# Mutating a minibinder against a bacterial Aha1-like domain

The surface this binder covers runs from a strand and its adjoining loop, across neighbouring strands rich in polar and charged side chains, to a cluster of aromatic residues supplied largely by helices. It belongs to a bacterial protein, the Activator of Hsp90 ATPase homologue 1/2-like C-terminal domain-containing protein.

Target sequence: MNGIYHKIGIRAGAADVIKALTTKTGLSGWWTRQVDGLFSGGASAVGESIRFDFGHKANMEMKVQELAPQRVLWECTSGPEDWIGSHIDFKLIAGNAPDGAAMTLVHFRHQDWKNESDFTAHCSMKWATFLLSLKSLVEVGSGRPAPDDIKIDDWN

Starting binder: DLYDELSALSRKVIAVFERVEQDAGLYSPEDVEAMKSSLRRIYAALLEMRRIVEKNDPDFGKGLF

Backbone model:
């Protein structure tokens, strides 16, 4: 099974994490500043497509397949060849930080890749950096979306 | 180029969709939903065309993430 799996803890309630994953303002705050889609009432909806623009020729389109209080699921419908038909899955579990403060645990999967390659290794690190951007956005109100994202290797 | 033109059209559809929501009080609820439904179909068609252009571009997917 070709895919990427990460776990991250965010010191906030699940509703705040879901808002960051489902609104134009949220998505553009942690992943890329250029987010386009039909956000009826300010939020994404099941069956709608969202476009994420990372600069010339680095664009992705995601179809929203599931939205729930503890899950956001996308299918990639346009982007890098290995991404087309893959799924991006954010599963949220309530938890506590070591100091006892409330925390949302995010189990992230980017699964159903066509191939595993050097590009998969690159994307694993990029997803880790963007998940830290999400954590920062939700916890302190500021993320590092593209083009201000961390550059990690000879791809960027 | 064609990709840029399709992207510009898509952004215009988004702007019109937002304007329909802003102006909803000028129309019946049924007419607002009909206009939004039409705009969703136009947007989906533009996404399909953009996917075709991307499929035929040897440089697409080589950009950085």
């Amino acid at each position: 099974m070709n895919g990427i799996y990460h776990k991250i803890g965010i010191r906030a309630g699940a509703a705040d994490v879901i808002k960051a994953l489902t609104t134009k303002t949220g998505l553009s705050g942690w992943w890329t500043r250029q987010v386009d889609g039909l956000f009826s009432g300010g939020a994404s909806a099941v069956g709608e497509s969202i476009r994420f623009d990372f600069g010339h020729k680095a664009n992705m389109e995601m179809k929203v397949q599931e939205l729930a209080p503890q899950r956001v699921l996308w299918e990639c419908t346009s982007g890098p060849e290995d991404w087309i038909g893959s799924h991006i899955d954010f599963k949220l579990i309530a938890g506590n930080a070591p100091d006892g403060a409330a925390m949302t645990l995010v189990h992230f999967r980017h699964q159903d890749w066509k191939n595993e390659s050097d590009f998969t290794a690159h994307c694993s690190m990029k997803w880790a950096t963007f998940l830290l951007s999400l954590k920062s956005l939700v916890e302190v109100g500021s993320g590092r979306p593209a083009p201000d994202d961390i550059k990690i290797d000879d791809w960027n | 180029d064609l990709y840029d033109e399709l992207s510009a059209l898509s952004r215009k559809v988004i702007a019109v969709f937002e304007r329909v929501e802003q102006d909803a009080g000028l129309y019946s609820p049924e007419d607002v939903e009909a206009m939004k439904s039409s705009l969703r179909r136009i947007y989906a068609a533009l996404l399909e065309m953009r996917r075709i252009v991307e499929k035929n571009d040897p440089d697409f997917g080589k950009g950085l993430f």

The binder has 65 residues, forming two helices and a C-terminal tail. Nobody has measured binding here, so every structure and outcome below is a computed prediction. Each mutant is compared with the baseline, meaning the best design so far.

## The tail and the end of helix 2

If we introduce D59N, we see steady predicted binding. The binder's Asp59, in the tail, only grazes target Lys57, and Asn keeps no consistent contact. The negative charge seems to contribute little, and the starting design remains the baseline.

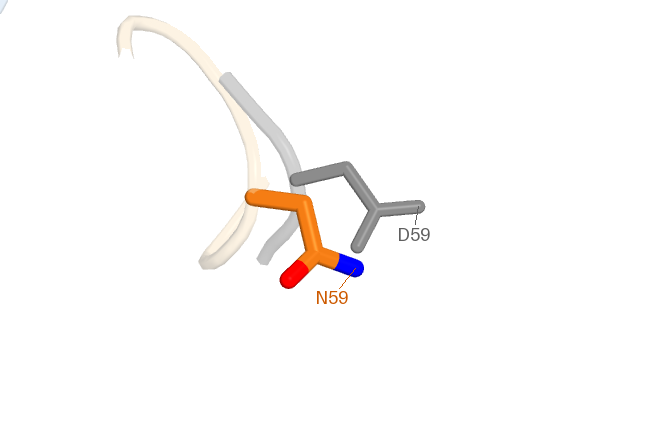
D59N, with the old side chain in gray and the new one in orange; target residues, blue in these close-ups, are too distant to be drawn here. Each close-up shows one of several predicted models, with close polar atoms joined by dashes; the text goes by what most predictions agree on, which may be fewer bonds.

Bearing D59I, the binder is predicted to bind with about the same strength. Ile brushes target Lys57 just as Asp does, while binder Leu47 picks up a contact with target Arg51. Acidic, neutral polar and hydrophobic side chains all do similarly here, as you would expect at a peripheral position.

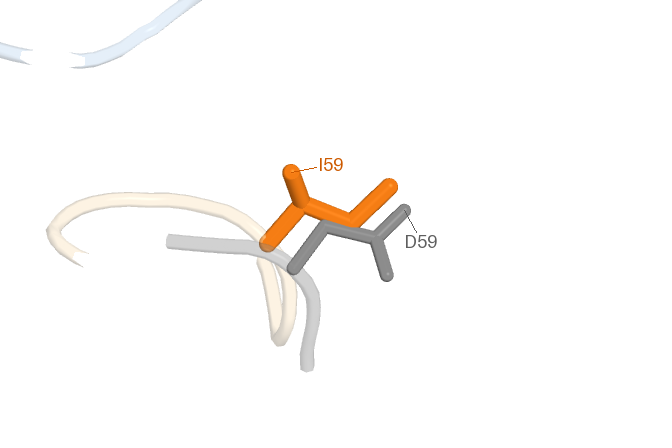
D59I, with no target residue near enough to draw.

Here is the predicted call for F60M: binding is flat. The tail's Phe60 rests against target Lys57, Asn59 and Gly79, whereas the slimmer Met retains only Lys57. Farther off, binder Ile14 leaves target Leu38, and binder Glu21 and Lys36 lose their hydrogen bonds to target Ser40. The ring's extra coverage appears dispensable.

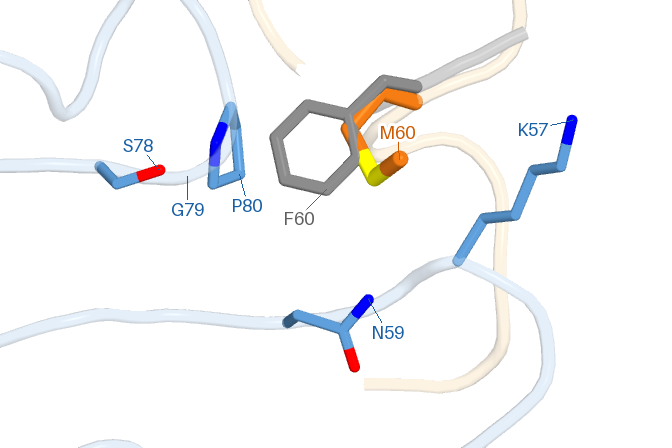
F60M beside target Lys57, Asn59, Ser78, Gly79 and Pro80.

With R51L, the predicted affinity stays about where it is. The binder's Arg51, on helix 2, forms a salt bridge with target Glu61, and Leu trades this for a contact with target Ser78. Several distant contacts lapse too, including the hydrogen bond from binder Tyr3 to target Asn59. Either the salt bridge is worth little or the new packing offsets its loss.

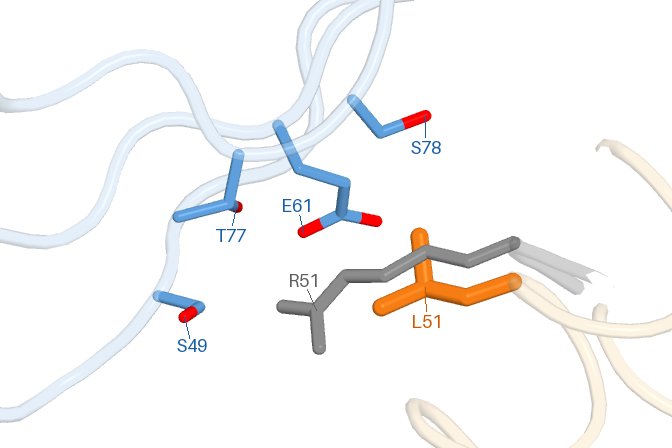
R51L beside target Ser49, Glu61, Thr77 and Ser78.

## Helix 1 at the Ser40 loop

Against the baseline, E21K loses on predicted affinity. The binder's Glu21 lies against target Ser40 and hydrogen-bonds to it, while Lys finds no stable partner. Binder Phe17 and Lys36 also disengage from that serine.

The lost hydrogen bonds alone are a poor explanation, since F60M sheds them without penalty. A positive side chain that cannot accept a hydrogen bond may unsettle this corner more broadly. Glu21 stays.

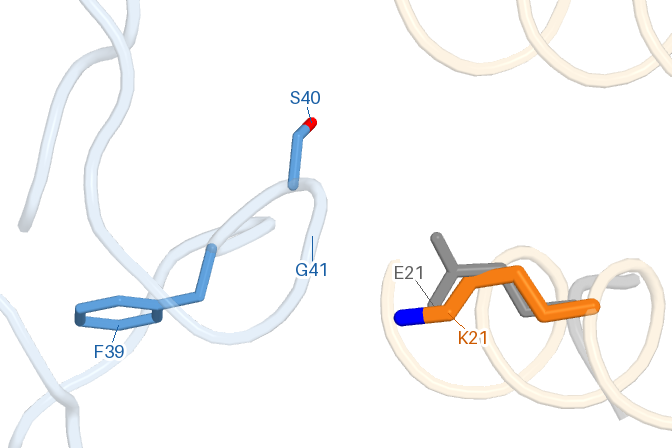
E21K beside target Phe39, Ser40 and Gly41.

## The tail and the Leu38 patch

Modelled engagement of the target by L64N is essentially unchanged. The binder's Leu64, next to the C-terminus, leans on target Trp155 and Asn156, and Asn keeps only the latter. Hydrophobic contact with that tryptophan is apparently optional.

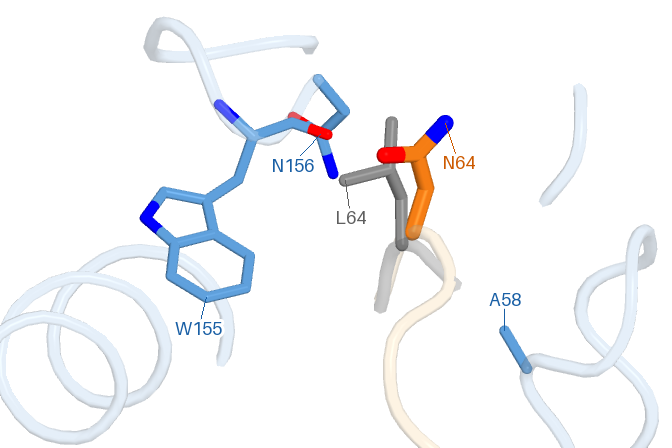
L64N beside target Ala58, Trp155 and Asn156.

If we introduce F17L, we see much looser predicted binding. The binder's Phe17 reaches from helix 1 to cover target Leu38 and Ser40. With Leu there, the complex cannot be modelled with confidence, so there are no new contacts to interpret. Keeping the position hydrophobic is evidently not enough, and the mutation is dropped.

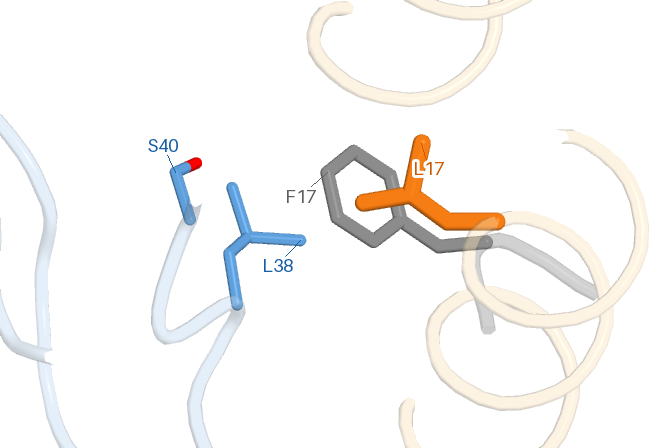
F17L beside target Leu38 and Ser40.

Bearing G63W, the binder is expected to hold the target about as strongly as before. Gly63 in the tail skims target Lys57 and Ala58, whereas Trp settles against His56 and Ala58. The backbone of binder Leu64 also gains a hydrogen bond to target Asn156. There is room for a large ring, but the added contact brings no clear benefit, so it is not kept.

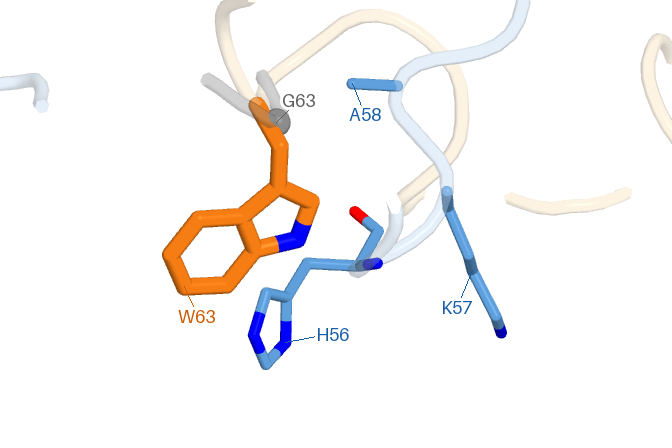
G63W beside target His56, Lys57 and Ala58.

## Helix 2 across the strands

Here is the computed call for R51N: binding is level. Asn replaces the binder's salt bridge to target Glu61 with hydrogen bonds to Glu61 and Ser78. Together with R51L, this suggests that the position does not need a positive charge.

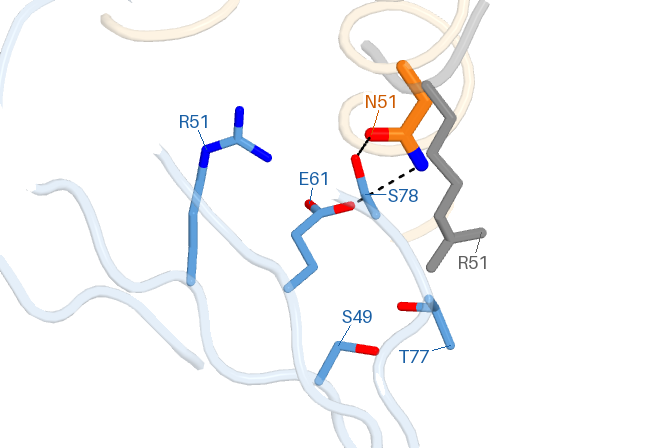
Binder R51N beside target Ser49, Arg51, Glu61, Thr77 and Ser78.

With L47N, the predicted affinity rises. The binder's Leu47, on helix 2, makes only glancing contact with target Ser49 and Glu61, a polar setting with little to offer a hydrocarbon side chain. Asn hydrogen-bonds to Glu61.

The neighbours respond too. Binder Tyr43 gains hydrogen bonds to the side chain and backbone of target Asp36, and binder Arg50 forms a salt bridge with it, although binder Tyr3 loses its bond to target Asn59. A compact amide plausibly lets the helix seat better on these strands. L47N becomes the baseline.

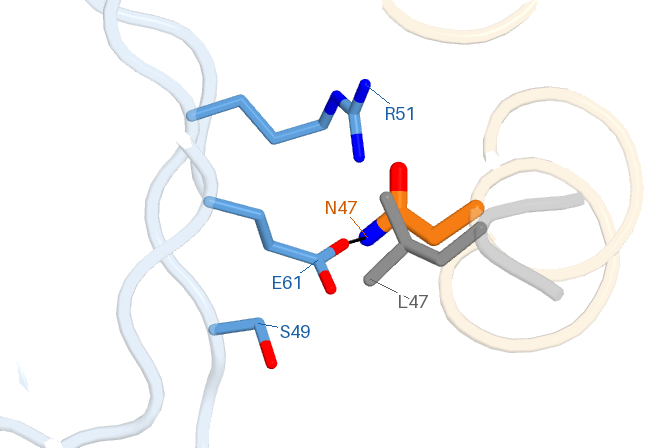
L47N beside target Ser49, Arg51 and Glu61.

Against this baseline, K36N ties on predicted affinity. The binder's Lys36, earlier in helix 2, hydrogen-bonds to target Ser40. The shorter Asn makes no lasting contact, and binder Glu21 lets go of the serine as well. Those bonds again look expendable.

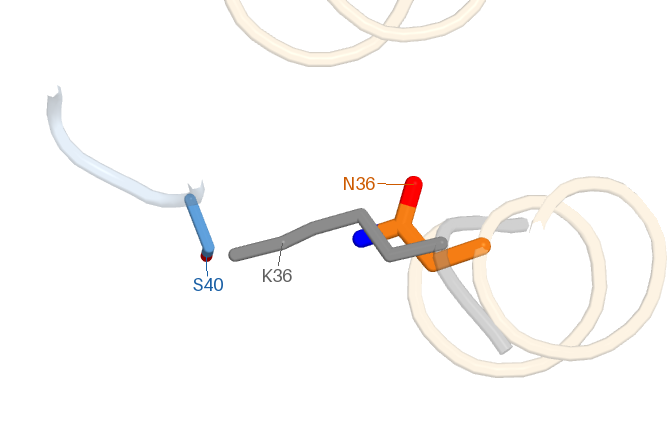
K36N beside target Ser40.

Computed engagement of the target by R50D holds steady. The binder's Arg50 pairs with target Asp36 but also lies against the like-charged target Arg51. Asp gives up the first interaction and turns the second into a salt bridge, while binder Tyr43 loses its bond to the Asp36 side chain. With both charges nearby on the target, gains and losses may simply cancel. Binder Arg50 stays.

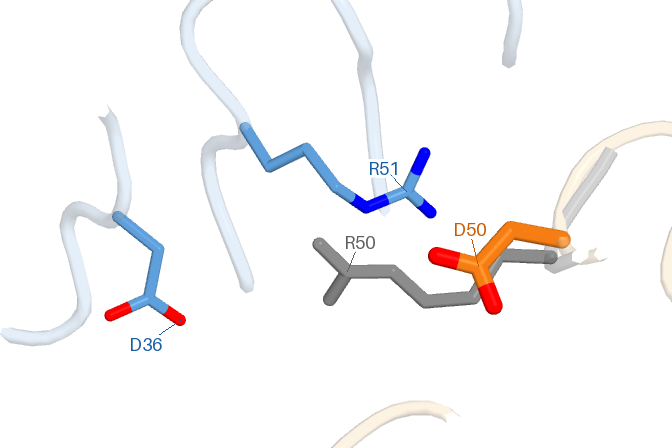
R50D beside target Asp36 and Arg51.

If we introduce L39V, predicted binding remains much the same. On helix 2, Leu and Val both sit at the very edge of target Leu38, so shortening the side chain removes little from the interface.

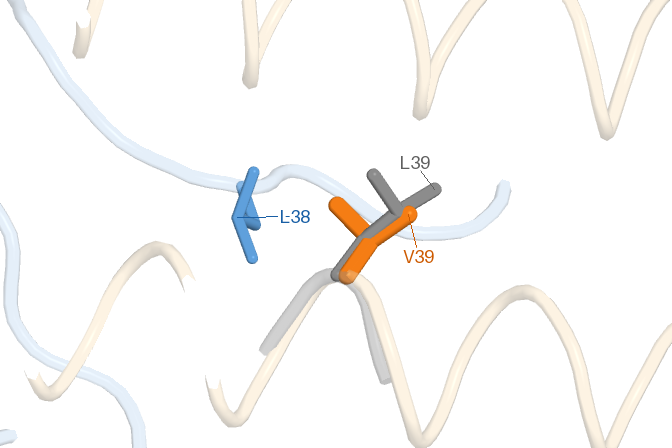
L39V beside target Leu38.

Bearing N47F, the binder is predicted to bind far less strongly. Phe spreads over target Ser49, Ile50, Arg51 and Glu61, but it cannot make the hydrogen bond that Asn offers Glu61. Binder Tyr43 also loses its bonds to target Asp36.

The ring probably covers polar groups without satisfying them and disturbs the seating of the helix. That fits the predicted order here, with Asn ahead of Leu and Phe well behind Asn despite touching more of the target. Asn47 stays.

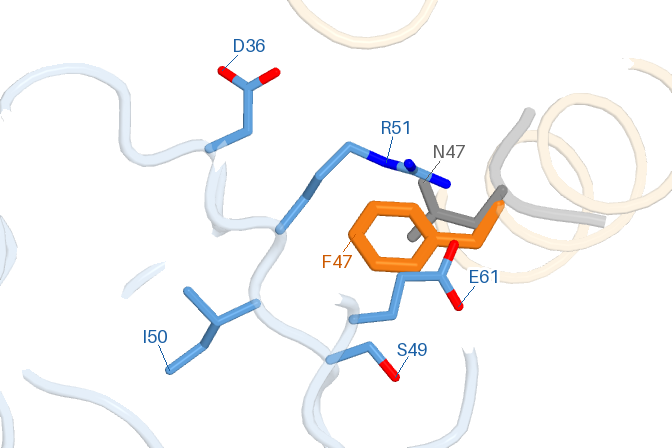
N47F beside target Asp36, Ser49, Ile50, Arg51 and Glu61.

Here is the predicted call for R51E: binding is down. The binder's side chain still touches target Ser78, but its salt bridge to target Glu61 gives way to a close approach between negative charges. Leu and Asn are tolerated here in the starting design, so repulsion is a likelier cause than the missing bridge. The baseline keeps Arg.

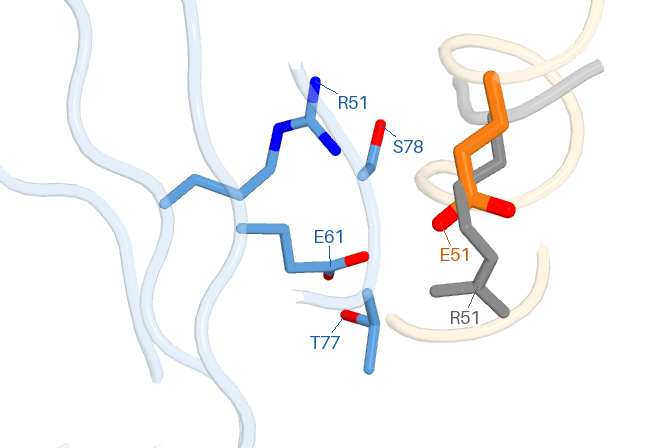
Binder R51E beside target Arg51, Glu61, Thr77 and Ser78.

## The two ends of the interface

With F17V, the modelled affinity falls. Where the binder's Phe covers target Leu38 and Ser40, Val hardly reaches either, and binder Glu21 and Lys36 lose hold of Ser40. As with Leu, a smaller aliphatic group seems unable to stand in for the ring, and it offers the serine no polar partner. Phe17 stays.

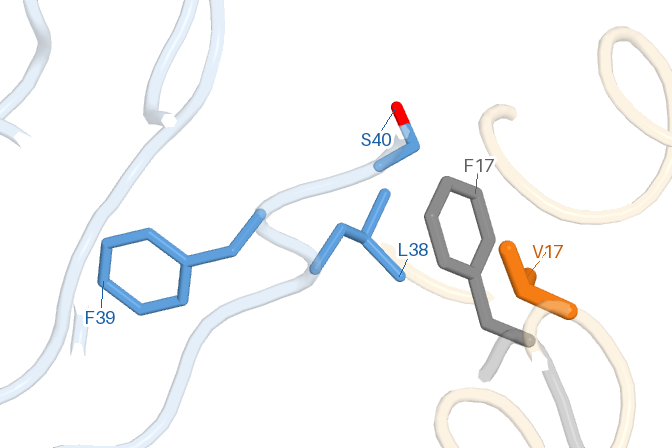
F17V beside target Leu38, Phe39 and Ser40.

Against the baseline, G61N wins on predicted affinity. The tail's Gly61 makes a backbone-to-backbone hydrogen bond with target Lys57. Asn preserves it, adds a hydrogen bond to the backbone of target Asn59, and nestles against target Gly79 and Pro80. Binder Leu64 now touches target His56.

The new side chain probably fastens a flexible stretch of tail to the target, and Asn is good at adopting backbone shapes otherwise typical of Gly. The gain comes even though binder Ile14 leaves target Leu38 and binder Glu21 and Lys36 lose their bonds to target Ser40. G61N joins L47N in the baseline.

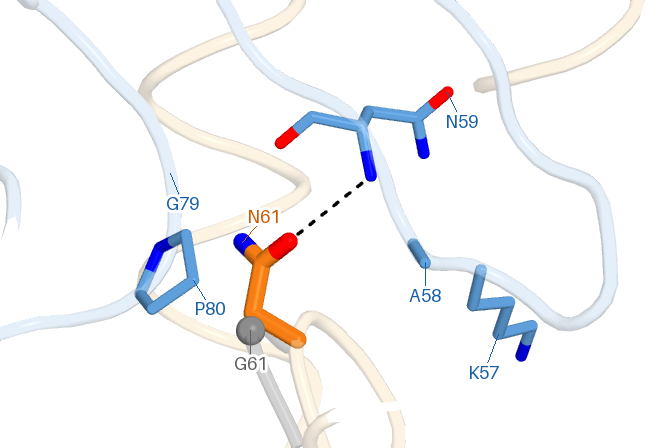
G61N beside target Lys57, Ala58, Asn59, Gly79 and Pro80.

Predicted engagement of the target by F17N is about unchanged. Asn keeps the contact that Phe makes with target Leu38 and hydrogen-bonds to Ser40, while binder Arg40 loses its salt bridge to target Glu48.

So an aromatic ring is not strictly required. Perhaps the position needs to engage both Leu38 and Ser40, through either a broad ring or a polar bond. The Leu, Val and Asn mutants come from different baselines, however, so that comparison is tentative. Phe17 is retained.

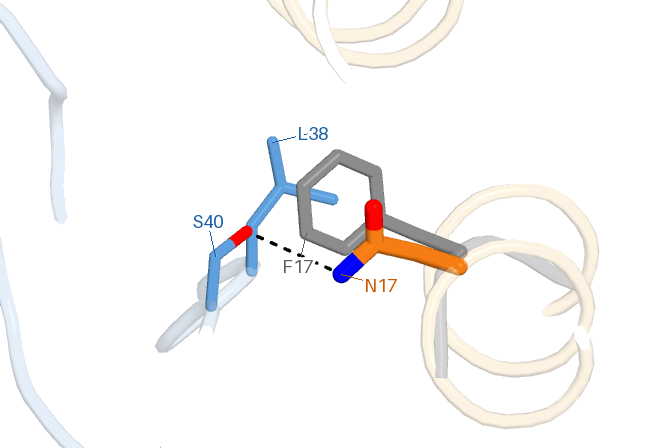
F17N beside target Leu38 and Ser40.

If we introduce L64F, we see steady predicted binding. Phe lies against target His56 as Leu does. Binder Phe60 gains contact with target Asn59, while binder Phe65 slips away from target Trp31 and Trp127. The larger ring may nudge its neighbour out of place for no net benefit, and Leu64 stays.

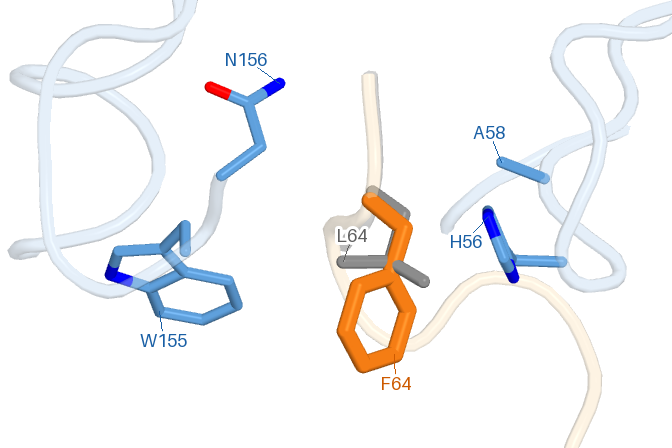
L64F beside target His56, Ala58, Trp155 and Asn156.

## What this target wants from a binder

The best design is the starting binder with L47N and G61N. Its predicted binding is far better than that of the start, and its interface is modelled with confidence.

Final binder: DLYDELSALSRKVIAVFERVEQDAGLYSPEDVEAMKSSLRRIYAALNEMRRIVEKNDPDFNKGLF

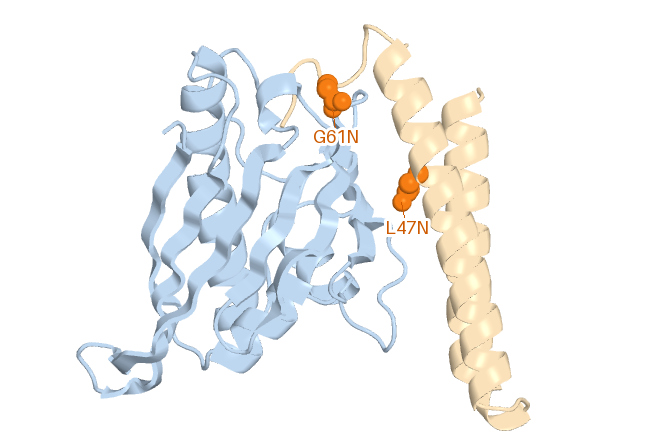
The final complex, with the target in pale blue, the binder in pale orange and the side chains changed from the start as orange spheres.

In the tail, the predictions favor Asn at binder position 61, where it can bond to the target's backbone and sit against the target's Gly79 and Pro80. Binder Phe65 occupies the largely aromatic pocket that includes target Trp31, Phe54, Met60, Trp83, Trp127 and Phe130. It looks like an anchor, though no mutant tests it. Binder positions 59, 60, 63 and 64 tolerate the changes tried.

On helix 2, the predictions favor a small polar residue at position 47 and strongly disfavor Phe. Asn47's own hydrogen bond is not evident in the final model, whereas the links from binder Tyr43 and Arg50 to target Asp36 persist, so its value may lie in how it lets the helix sit. Binder position 51 accepts a positive or neutral side chain, but avoid an acid so close to target Glu61.

On helix 1, the predictions favor Phe at position 17, over the target's Leu38 and Ser40, with Asn a possible alternative and Leu or Val to be avoided. At position 21 they favor Glu, which ends up bonded to the backbone of target Gly41, over Lys. Overall, they reward well-placed amides on this target's polar surface, while extra aromatic bulk brings no gain wherever it is added.